# Fitting a minibinder to a helix from a Brassica cretica syntaxin-domain protein

How do you cover a long, greasy stripe on a helix while satisfying the charges along its edges? That was the problem posed by this site on a syntaxin N-terminal domain-containing protein from Brassica cretica, where leucines and phenylalanines ran between arginines and aspartates.

Target sequence: MTRSATLEESMQRIGALDNNVDELRRRFDSLDDRFNRFVATTEVNNQSKETKMDERFSSLESTLTAFIATIQQSNPRSSQPESSGANPTQEDPRNLNQSLLQTVSYSDKPSLEQ

Starting binder, 72 residues with two helices joined by a loop: SSKESIRAAIRYVFREIYGIRRLNARVKAKIKAAKKAGADDDIIEEYEDYLSDLEELLPEYVKVAKELLEEL

Folding the sequences together gives this model.
């Protein structure tokens, strides 16, 4: 029974285990990047909520000011037919965030390049 | 000599075991952070699957270290 044959078998097994660890490390890096993007997206969403609240307050002030001005004077232009097309924005910021999250989910498939 | 080669292999395996145990602790901390941050269950489950896979490798390194020690 030769000890060098046992050492060679052990070194081959160590090499196989090291390859598995390297693959797991790459999987972890991908997952960690996805989590870090989640944290960053949450912060962007918080800022967007704050901006929307500010815009709603400003819009309310403008509406009240315009209403008071209309009561004080007869301005027929206040009845102009501005259709609901004034908000044609198709992309809600909330939808963009979900799209980004969906993209990350698709790229997280475990079948990696061999 | 042959015994010095076995000792070198043992030292290498112990270093790898130590590194894997540190990585294990880091992954556990990441799972805690992800749960506290309200990450999706899919993200948390993937961290836990990774941790499980990593923990399965550790005994195999330990087994190799034990076999090498017996040859010493």
């Amino acid at each position: 029974m030769t000890r060098s044959a046992t050492l060679e078998e052990s070194m081959q097994r160590i090499g196989a285990l090291d390859n598995n660890v390297d693959e797991l490390r790459r999987r972890f890096d991908s997952l960690d990047d996805r989590f870090n993007r989640f944290v960053a997206t949450t912060e962007v969403n918080n800022q967007s909520k704050e901006t929307k609240m500010d815009e709603r307050f400003s819009s309310l002030e403008s509406t009240l000011t315009a209403f008071i001005a209309t009561i004080q004077q007869s301005n027929p232009r206040s009845s102009q037919p501005e259709s609901s097309g004034a908000n044609p924005t198709q992309e809600d910021p909330r939808n963009l965030n979900q799209s980004l999250l969906q993209t990350v989910s698709y790229s997280d498939k475990p079948s990696l390049e061999q | 000599s042959s015994k010095e080669s076995i000792r070198a292999a043992i030292r290498y395996v112990f270093r790898e075991i130590y590194g894997i145990r540190r990585l294990n602790a880091r992954v556990k901390a990441k799972i805690k952070a992800a749960k506290k941050a309200g990450a999706d269950d899919d993200i948390i489950e993937e961290y836990e699957d990774y941790l499980s896979d990593l923990e399965e490798l550790l005994p195999e390194y330990v087994k190799v270290a034990k076999e090498l020690l017996e040859e010493l």

All structures and binding effects here were computed, so they are plausible guesses from a model rather than measurements. Each mutant was built on and compared with the current lead, initially the starting binder. Edited residues always belonged to the binder.

## Mutant 1: Lys30→Arg, Asp42→Leu, Ile43→Pro, Leu57→Ala

Lys30 had touched target Phe28 and paired with Asp32, while Asp42 had no steady partner. Ile43 had met target Phe35, and Leu57 target Asn20, Val21 and Leu24. Computed binding went down.

Arg30 kept the salt bridge and Leu42 reached target Phe35 and Phe38, but Ala57 only grazed target Val21. Pro43 shifted to target Leu31 and Arg34, and binder Ala34, Ala37 and Ala39 lost target Phe35. Proline may have distorted the turn, while alanine probably left a gap.

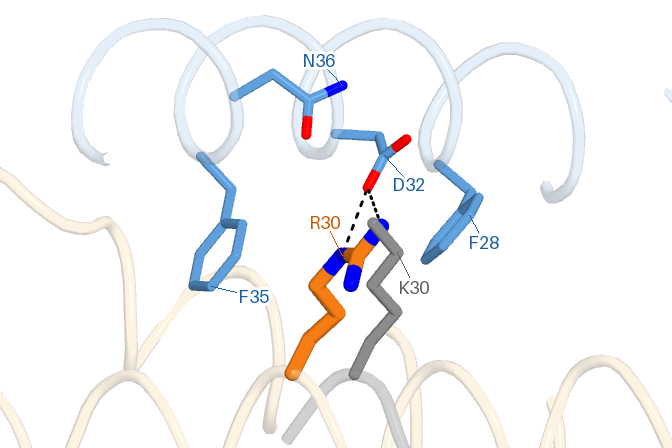
Lys30→Arg beside target Phe28, Asp32 and Phe35, with the old side chain gray, the new one orange and target residues blue. The close-ups each come from a single predicted structure, whose polar contacts are dashed; the text goes by what most predictions agree on, which may be fewer bonds.

## Mutant 2: Lys30→Ile, Asp53→Glu, Leu54→Tyr, Leu68→Gln

Lys30 and Asp53 had formed salt bridges with target Asp32 and Arg27, respectively. Leu54 had touched target Leu24, and Leu68 target Ser10. This mutant scored far below the current lead. No reliable pose emerged, so contacts could not explain the drop.

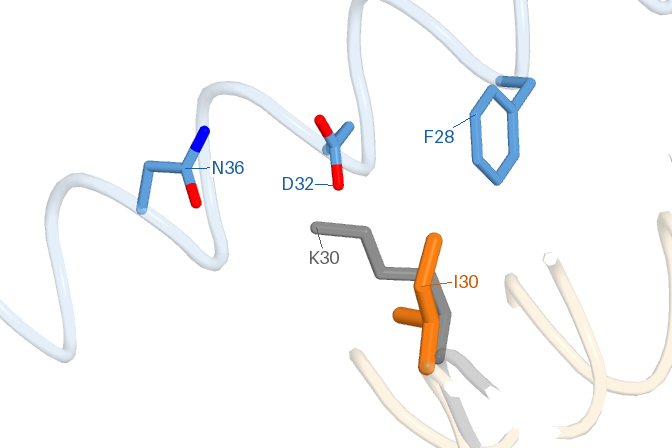
Lys30→Ile, laid onto the earlier pose, near target Phe28 and Asp32.

## Mutant 3: Lys3→Asp, Asp53→Ala

Lys3, early in the first helix, had lacked a steady partner. Asp53, in the second, had lain against target Leu24 while pairing with Arg27. The edits were predicted to be advantageous and were carried forward.

Asp3 gained a salt bridge to target Arg3, while Ala53 gave up its own but kept target Leu24. Either the new charge pair or removing a carboxylate from beside a leucine could have helped.

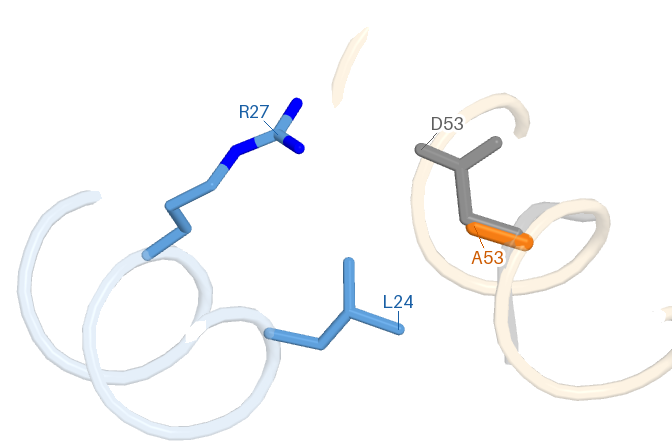
Asp53→Ala beside target Leu24 and Arg27.

## Mutant 4: Tyr12→Glu, Glu60→Phe

Tyr12 had covered target Ile14 and hydrogen-bonded to Asp18. Glu60 had paired with target Arg13 and touched Leu17. The combination was predicted to be damaging.

Glu12 put negative charge beside target Asp18, and Phe60 kept only the Leu17 contact. Repulsion and lost polar partners probably both contributed.

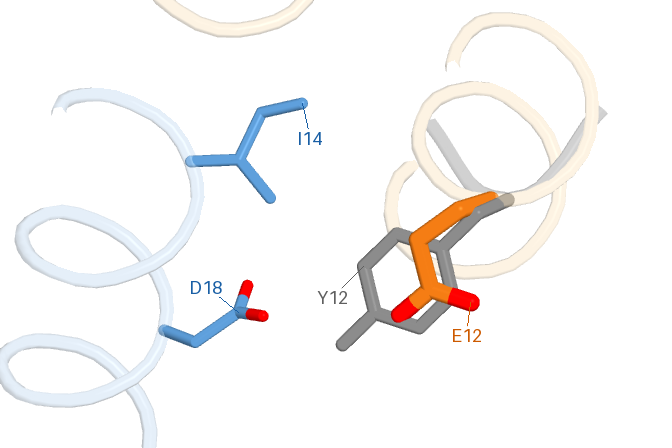
Tyr12→Glu beside target Ile14 and Asp18.

## Mutant 5: Ser2→Leu, Lys30→Arg, Asp40→Pro, Leu57→Ile

Ser2 had brushed target Arg3, and Asp40, in the loop, had no steady contact. Lys30 had engaged target Phe28 and Asp32, and Leu57 target Asn20 and Val21. Computed binding went up, and all four edits entered the current lead.

Leu2 settled against target Arg3 and Ser4, and Pro40 against target Phe38, while Arg30 and Ile57 kept the old partners. Binder Asp42 also paired with target Arg34. Better coverage at both ends was a plausible cause, though no edit was isolated.

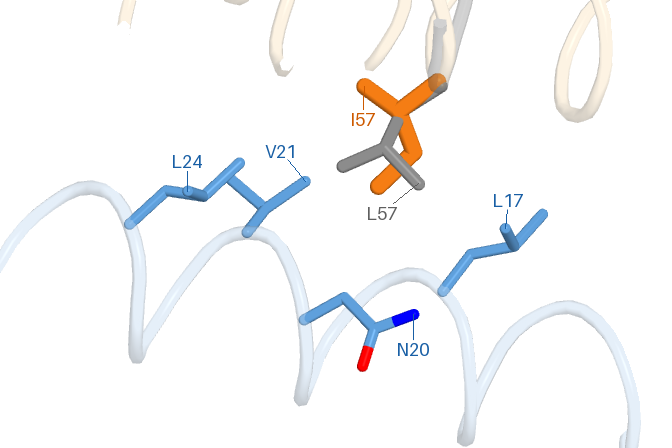
Leu57→Ile among target Leu17, Asn20, Val21 and Leu24.

## Mutant 6: Ile44→Thr

Ile44, in the second helix, had made no lasting target contact. The edit was predicted to be tolerated but was not kept. Threonine found no partner either, which probably explained the indifference.

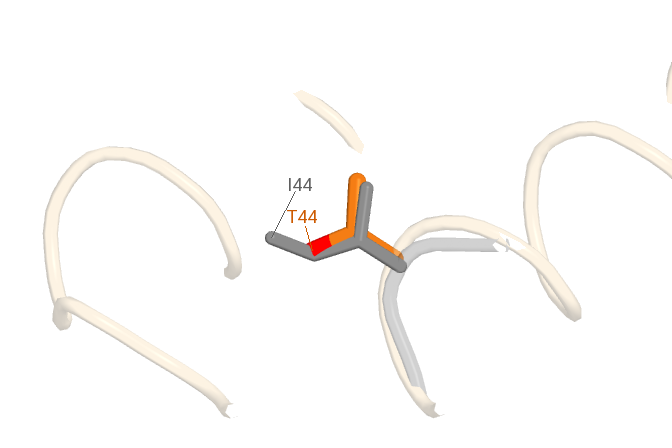
Ile44→Thr, with no target residue close enough to draw.

## Mutant 7: Ala34→Ser, Val64→Ile

Ala34 had rested on target Phe35, and Val64 on target Arg13 and Ile14. The mutant scored about level with the current lead, which stayed. Both replacements held the same partners, suggesting room for slightly larger side chains.

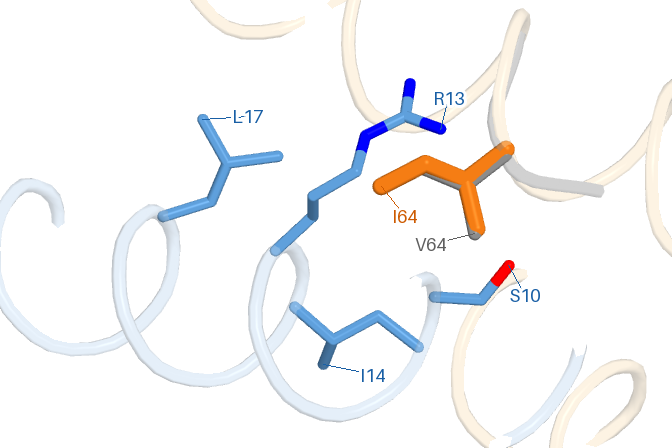
Val64→Ile near target Arg13 and Ile14.

## Mutant 8: Leu23→Tyr, Arg30→Gln, Ala53→Val, Leu54→Phe

Leu23 had grazed target Arg25, and Arg30 had engaged target Phe28 and Asp32. Ala53 and, faintly, Leu54 had touched target Leu24. Computed binding hardly moved, and the edits were dropped.

Tyr23 lay against target Arg25 and Phe28, and Val53 and Phe54 against target Leu24. Gln30 hydrogen-bonded to target Asp32 while binder Arg26 took over the salt bridge, possibly compensating for the lost charge.

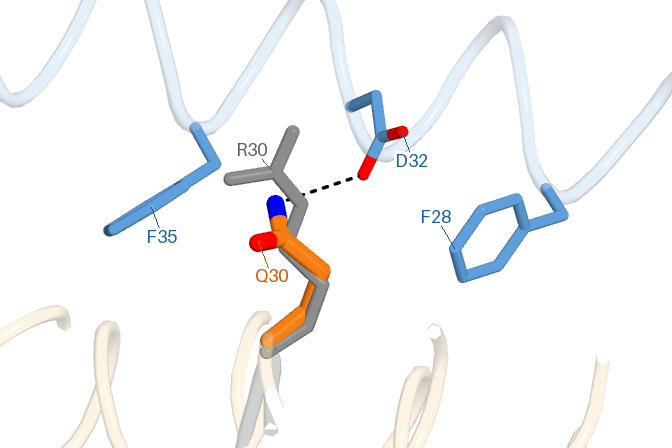
Arg30→Gln beside target Phe28, Asp32 and Phe35.

## Mutant 9: Ala9→Val, Glu60→Val, Leu68→Tyr, Glu71→Leu

Ala9 had skimmed target Leu7 and Met11, and Glu60 had paired with target Arg13. Leu68 had covered target Leu7 and Ser10, and Glu71 had met target Arg3 and Thr6. Computed binding went down sharply.

Val60 lost the salt bridge, although binder Glu67 picked it up. Tyr68 hydrogen-bonded to the target backbone, Val9 and Leu71 kept similar partners, and binder Leu2, Ile6 and Val64 each lost some packing. Added bulk may have disturbed the fit at this end.

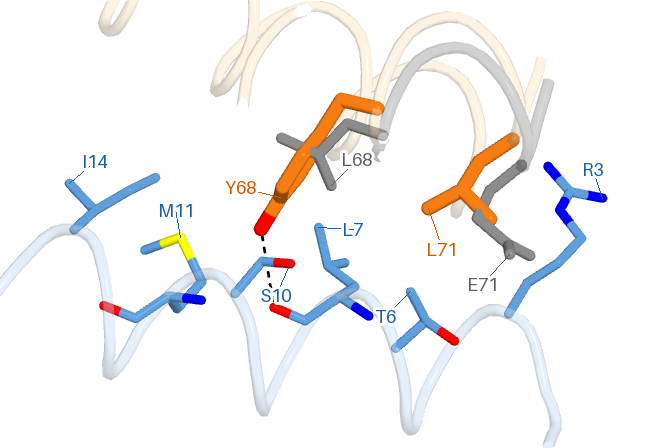
Leu68→Tyr and Glu71→Leu near target Arg3, Thr6, Leu7 and Ser10.

## Mutant 10: Ile6→Met, Glu71→Ala

Ile6 had touched target Leu7. Glu71 had touched target Thr6 and made a backbone hydrogen bond with Arg3. The pair was predicted to be tolerated, leaving the current lead in place. Met6 added target Arg3, while Ala71 kept only Thr6 on the target, perhaps an even trade.

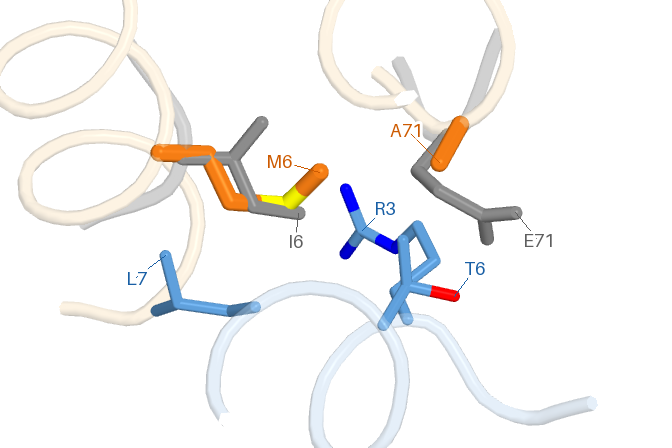
Glu71→Ala and Ile6→Met beside target Arg3, Thr6 and Leu7.

## Mutant 11: Glu16→Ser, Ala39→Ser

Glu16 had sat near the like charge of target Asp18, and Ala39 against target Phe35 and Phe38. Computed binding stayed about the same, and neither edit was kept. Ser39 preserved the loop's contacts and Ser16 removed the repulsion, which had apparently cost little.

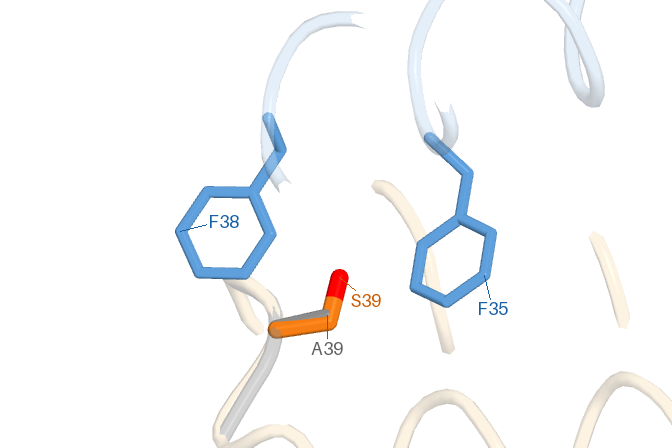
Ala39→Ser near target Phe35 and Phe38, with the old binder laid onto the new pose.

## Mutant 12: Asn24→Ser

Asn24, in the first helix, had no regular target partner. The mutant scored alongside the current lead without replacing it. Serine also made no steady contact, so the position probably mattered little.

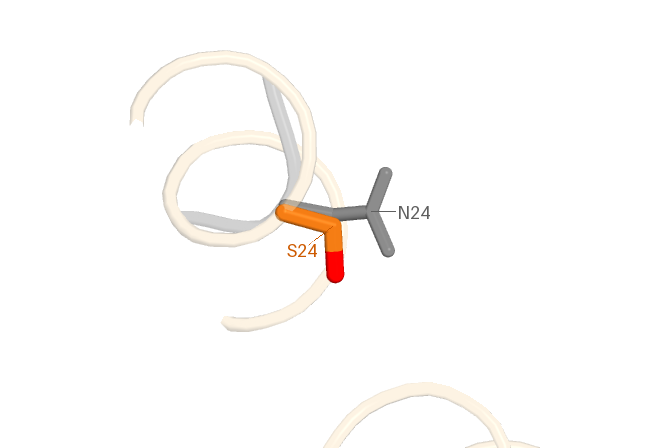
Asn24→Ser, with no target residue within drawing range.

## Mutant 13: Val27→Leu

Val27 had leaned on target Phe28. Leucine was predicted to be tolerated but was not adopted. It kept that contact, while binder Tyr50 moved from target Leu24 to Arg27 and Leu31. Packing seemed to be redistributed without net gain.

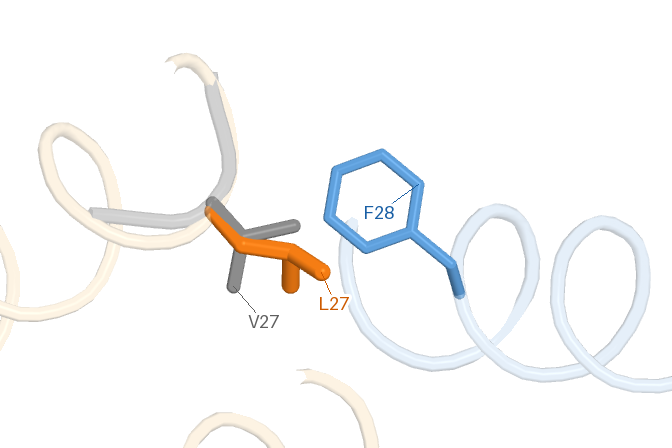
Val27→Leu beside target Phe28.

## Mutant 14: Glu71→Gln

Glu71, near the binder's end, had contacted target Arg3 and Thr6. Computed binding held steady, and glutamate stayed. Gln71 retained both contacts, suggesting that the charge was dispensable.

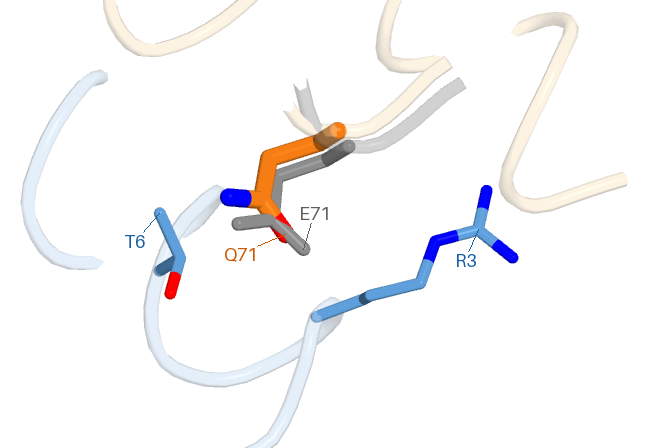
Glu71→Gln beside target Arg3 and Thr6.

## Mutant 15: Glu71→Ser

The same glutamate had rested on target Thr6, with a backbone hydrogen bond to Arg3. Serine scored about the same and was not kept. The hydrogen bond survived but the packing did not, so that packing probably contributed little.

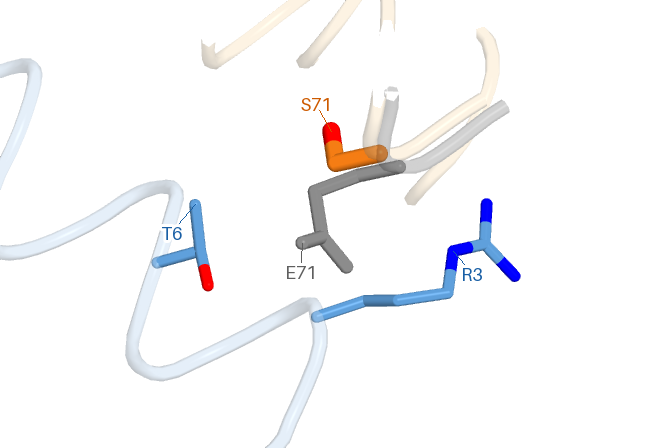
Glu71→Ser beside target Arg3 and Thr6.

## Mutant 16: Arg30→Met, Tyr61→Asp

Arg30 had touched target Phe28 and paired with Asp32. Tyr61 had covered target Leu17 and Val21, hydrogen-bonding to Asp18 and the nearby backbone. The mutant scored below the current lead.

Met30 lay on target Phe28 and Phe35, but target Asp32 lost both the salt bridge and its hydrogen bond from binder Tyr47. Asp61 scarcely reached target Leu17. Losses at either position could have caused the decline.

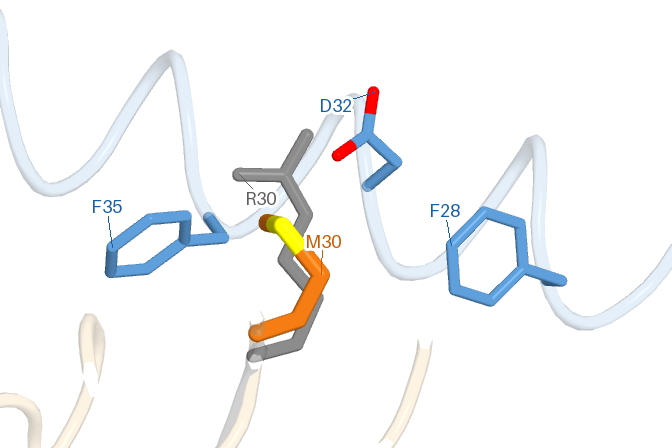
Arg30→Met beside target Phe28, Asp32 and Phe35.

## Mutant 17: Ala53→Leu

Ala53 had touched target Leu24. Computed binding was essentially unchanged, so alanine remained. Leu53 met the same partner, suggesting that a methyl group was already enough.

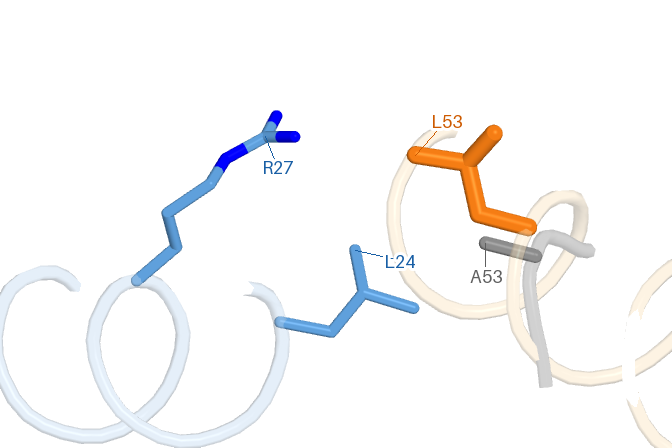
Ala53→Leu beside target Leu24 and Arg27.

## Mutant 18: Tyr12→Lys, Tyr61→Glu

Both tyrosines had hydrogen-bonded to target Asp18, with Tyr12 covering target Ile14 and Tyr61 target Leu17 and Val21. Replacing them was predicted to be damaging.

Lys12 kept target Ile14 and formed a salt bridge with Asp18. Glu61 retained only target Leu17, and binder Glu67 replaced Glu60 in pairing with target Arg13. The new charge pair apparently could not replace the tyrosines' combined packing and hydrogen bonding.

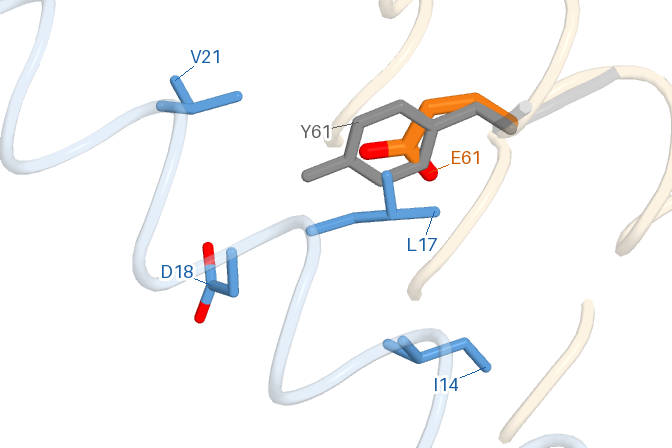
Tyr61→Glu among target Ile14, Leu17, Asp18 and Val21.

## Mutant 19: Tyr50→Ile

Tyr50, in the second helix, had lain against target Leu24 and Phe28. Computed binding went up, and the edit was kept.

Ile50 contacted target Arg27 and Phe28. On the binder's first helix, Ile20 now reached target Val21, and Leu23 target Arg25 and Phe28. The smaller side chain may have let both helices settle closer to the target.

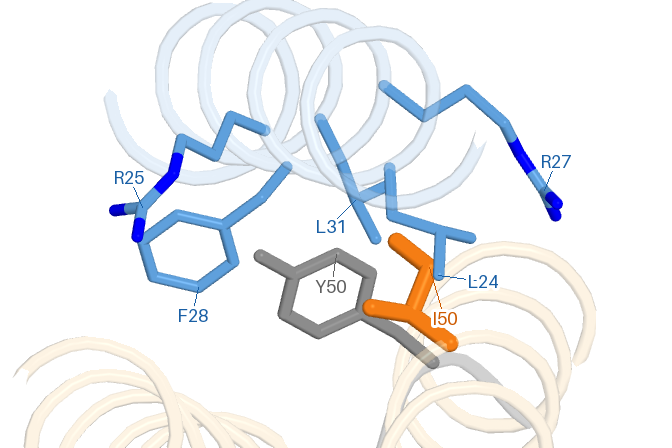
Tyr50→Ile among target Leu24, Arg27, Phe28 and Leu31.

## What this target wants from a binder

Mutant 19 was the best design, with predicted binding far above the start. It carried Ser2→Leu, Lys3→Asp, Lys30→Arg, Asp40→Pro, Tyr50→Ile, Asp53→Ala and Leu57→Ile, of which only Tyr50→Ile was tested alone.

Final sequence: SLDESIRAAIRYVFREIYGIRRLNARVKARIKAAKKAGAPDDIIEEYEDILSALEEILPEYVKVAKELLEEL

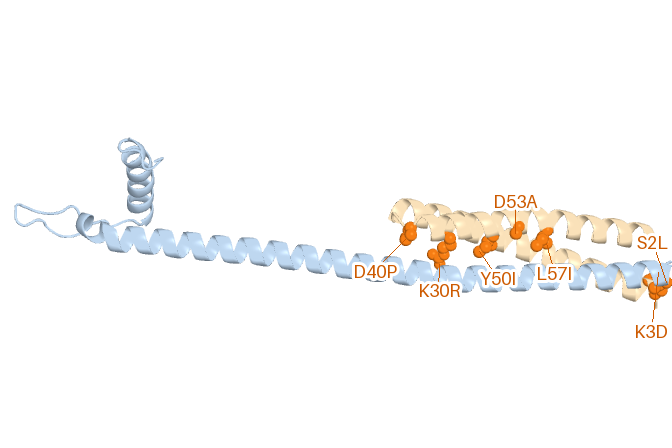
The final complex, with the target pale blue, the binder pale orange and side chains that differ from the start as orange spheres.

The predictions favored continuous nonpolar cover with polar partners along its edges. In the middle, binder Tyr12 and Tyr61 covered target Ile14, Leu17 and Val21 while hydrogen-bonding to Asp18. Aliphatic side chains at binder positions 50, 53 and 57 suited the target from Val21 to Phe28. Binder Ile43, Tyr47 and the loop covered target Leu31, Phe35 and Phe38, while binder Ile6 and Leu68 held target Leu7.

Along the edges, the favored designs placed acids at binder positions 3, 60 and 46, facing target Arg3, Arg13 and Arg34, respectively. They also kept a cation or hydrogen-bond donor at position 30 for target Asp32. Binder positions 24, 44 and 71 looked permissive.

The predictions disfavored combinations that put acids at binder positions 12 or 61, nonpolar residues at 30 or 60, proline at 43 with alanine at 57, or tyrosine or glutamine at 68. Those edits came in groups, so their individual costs remained uncertain.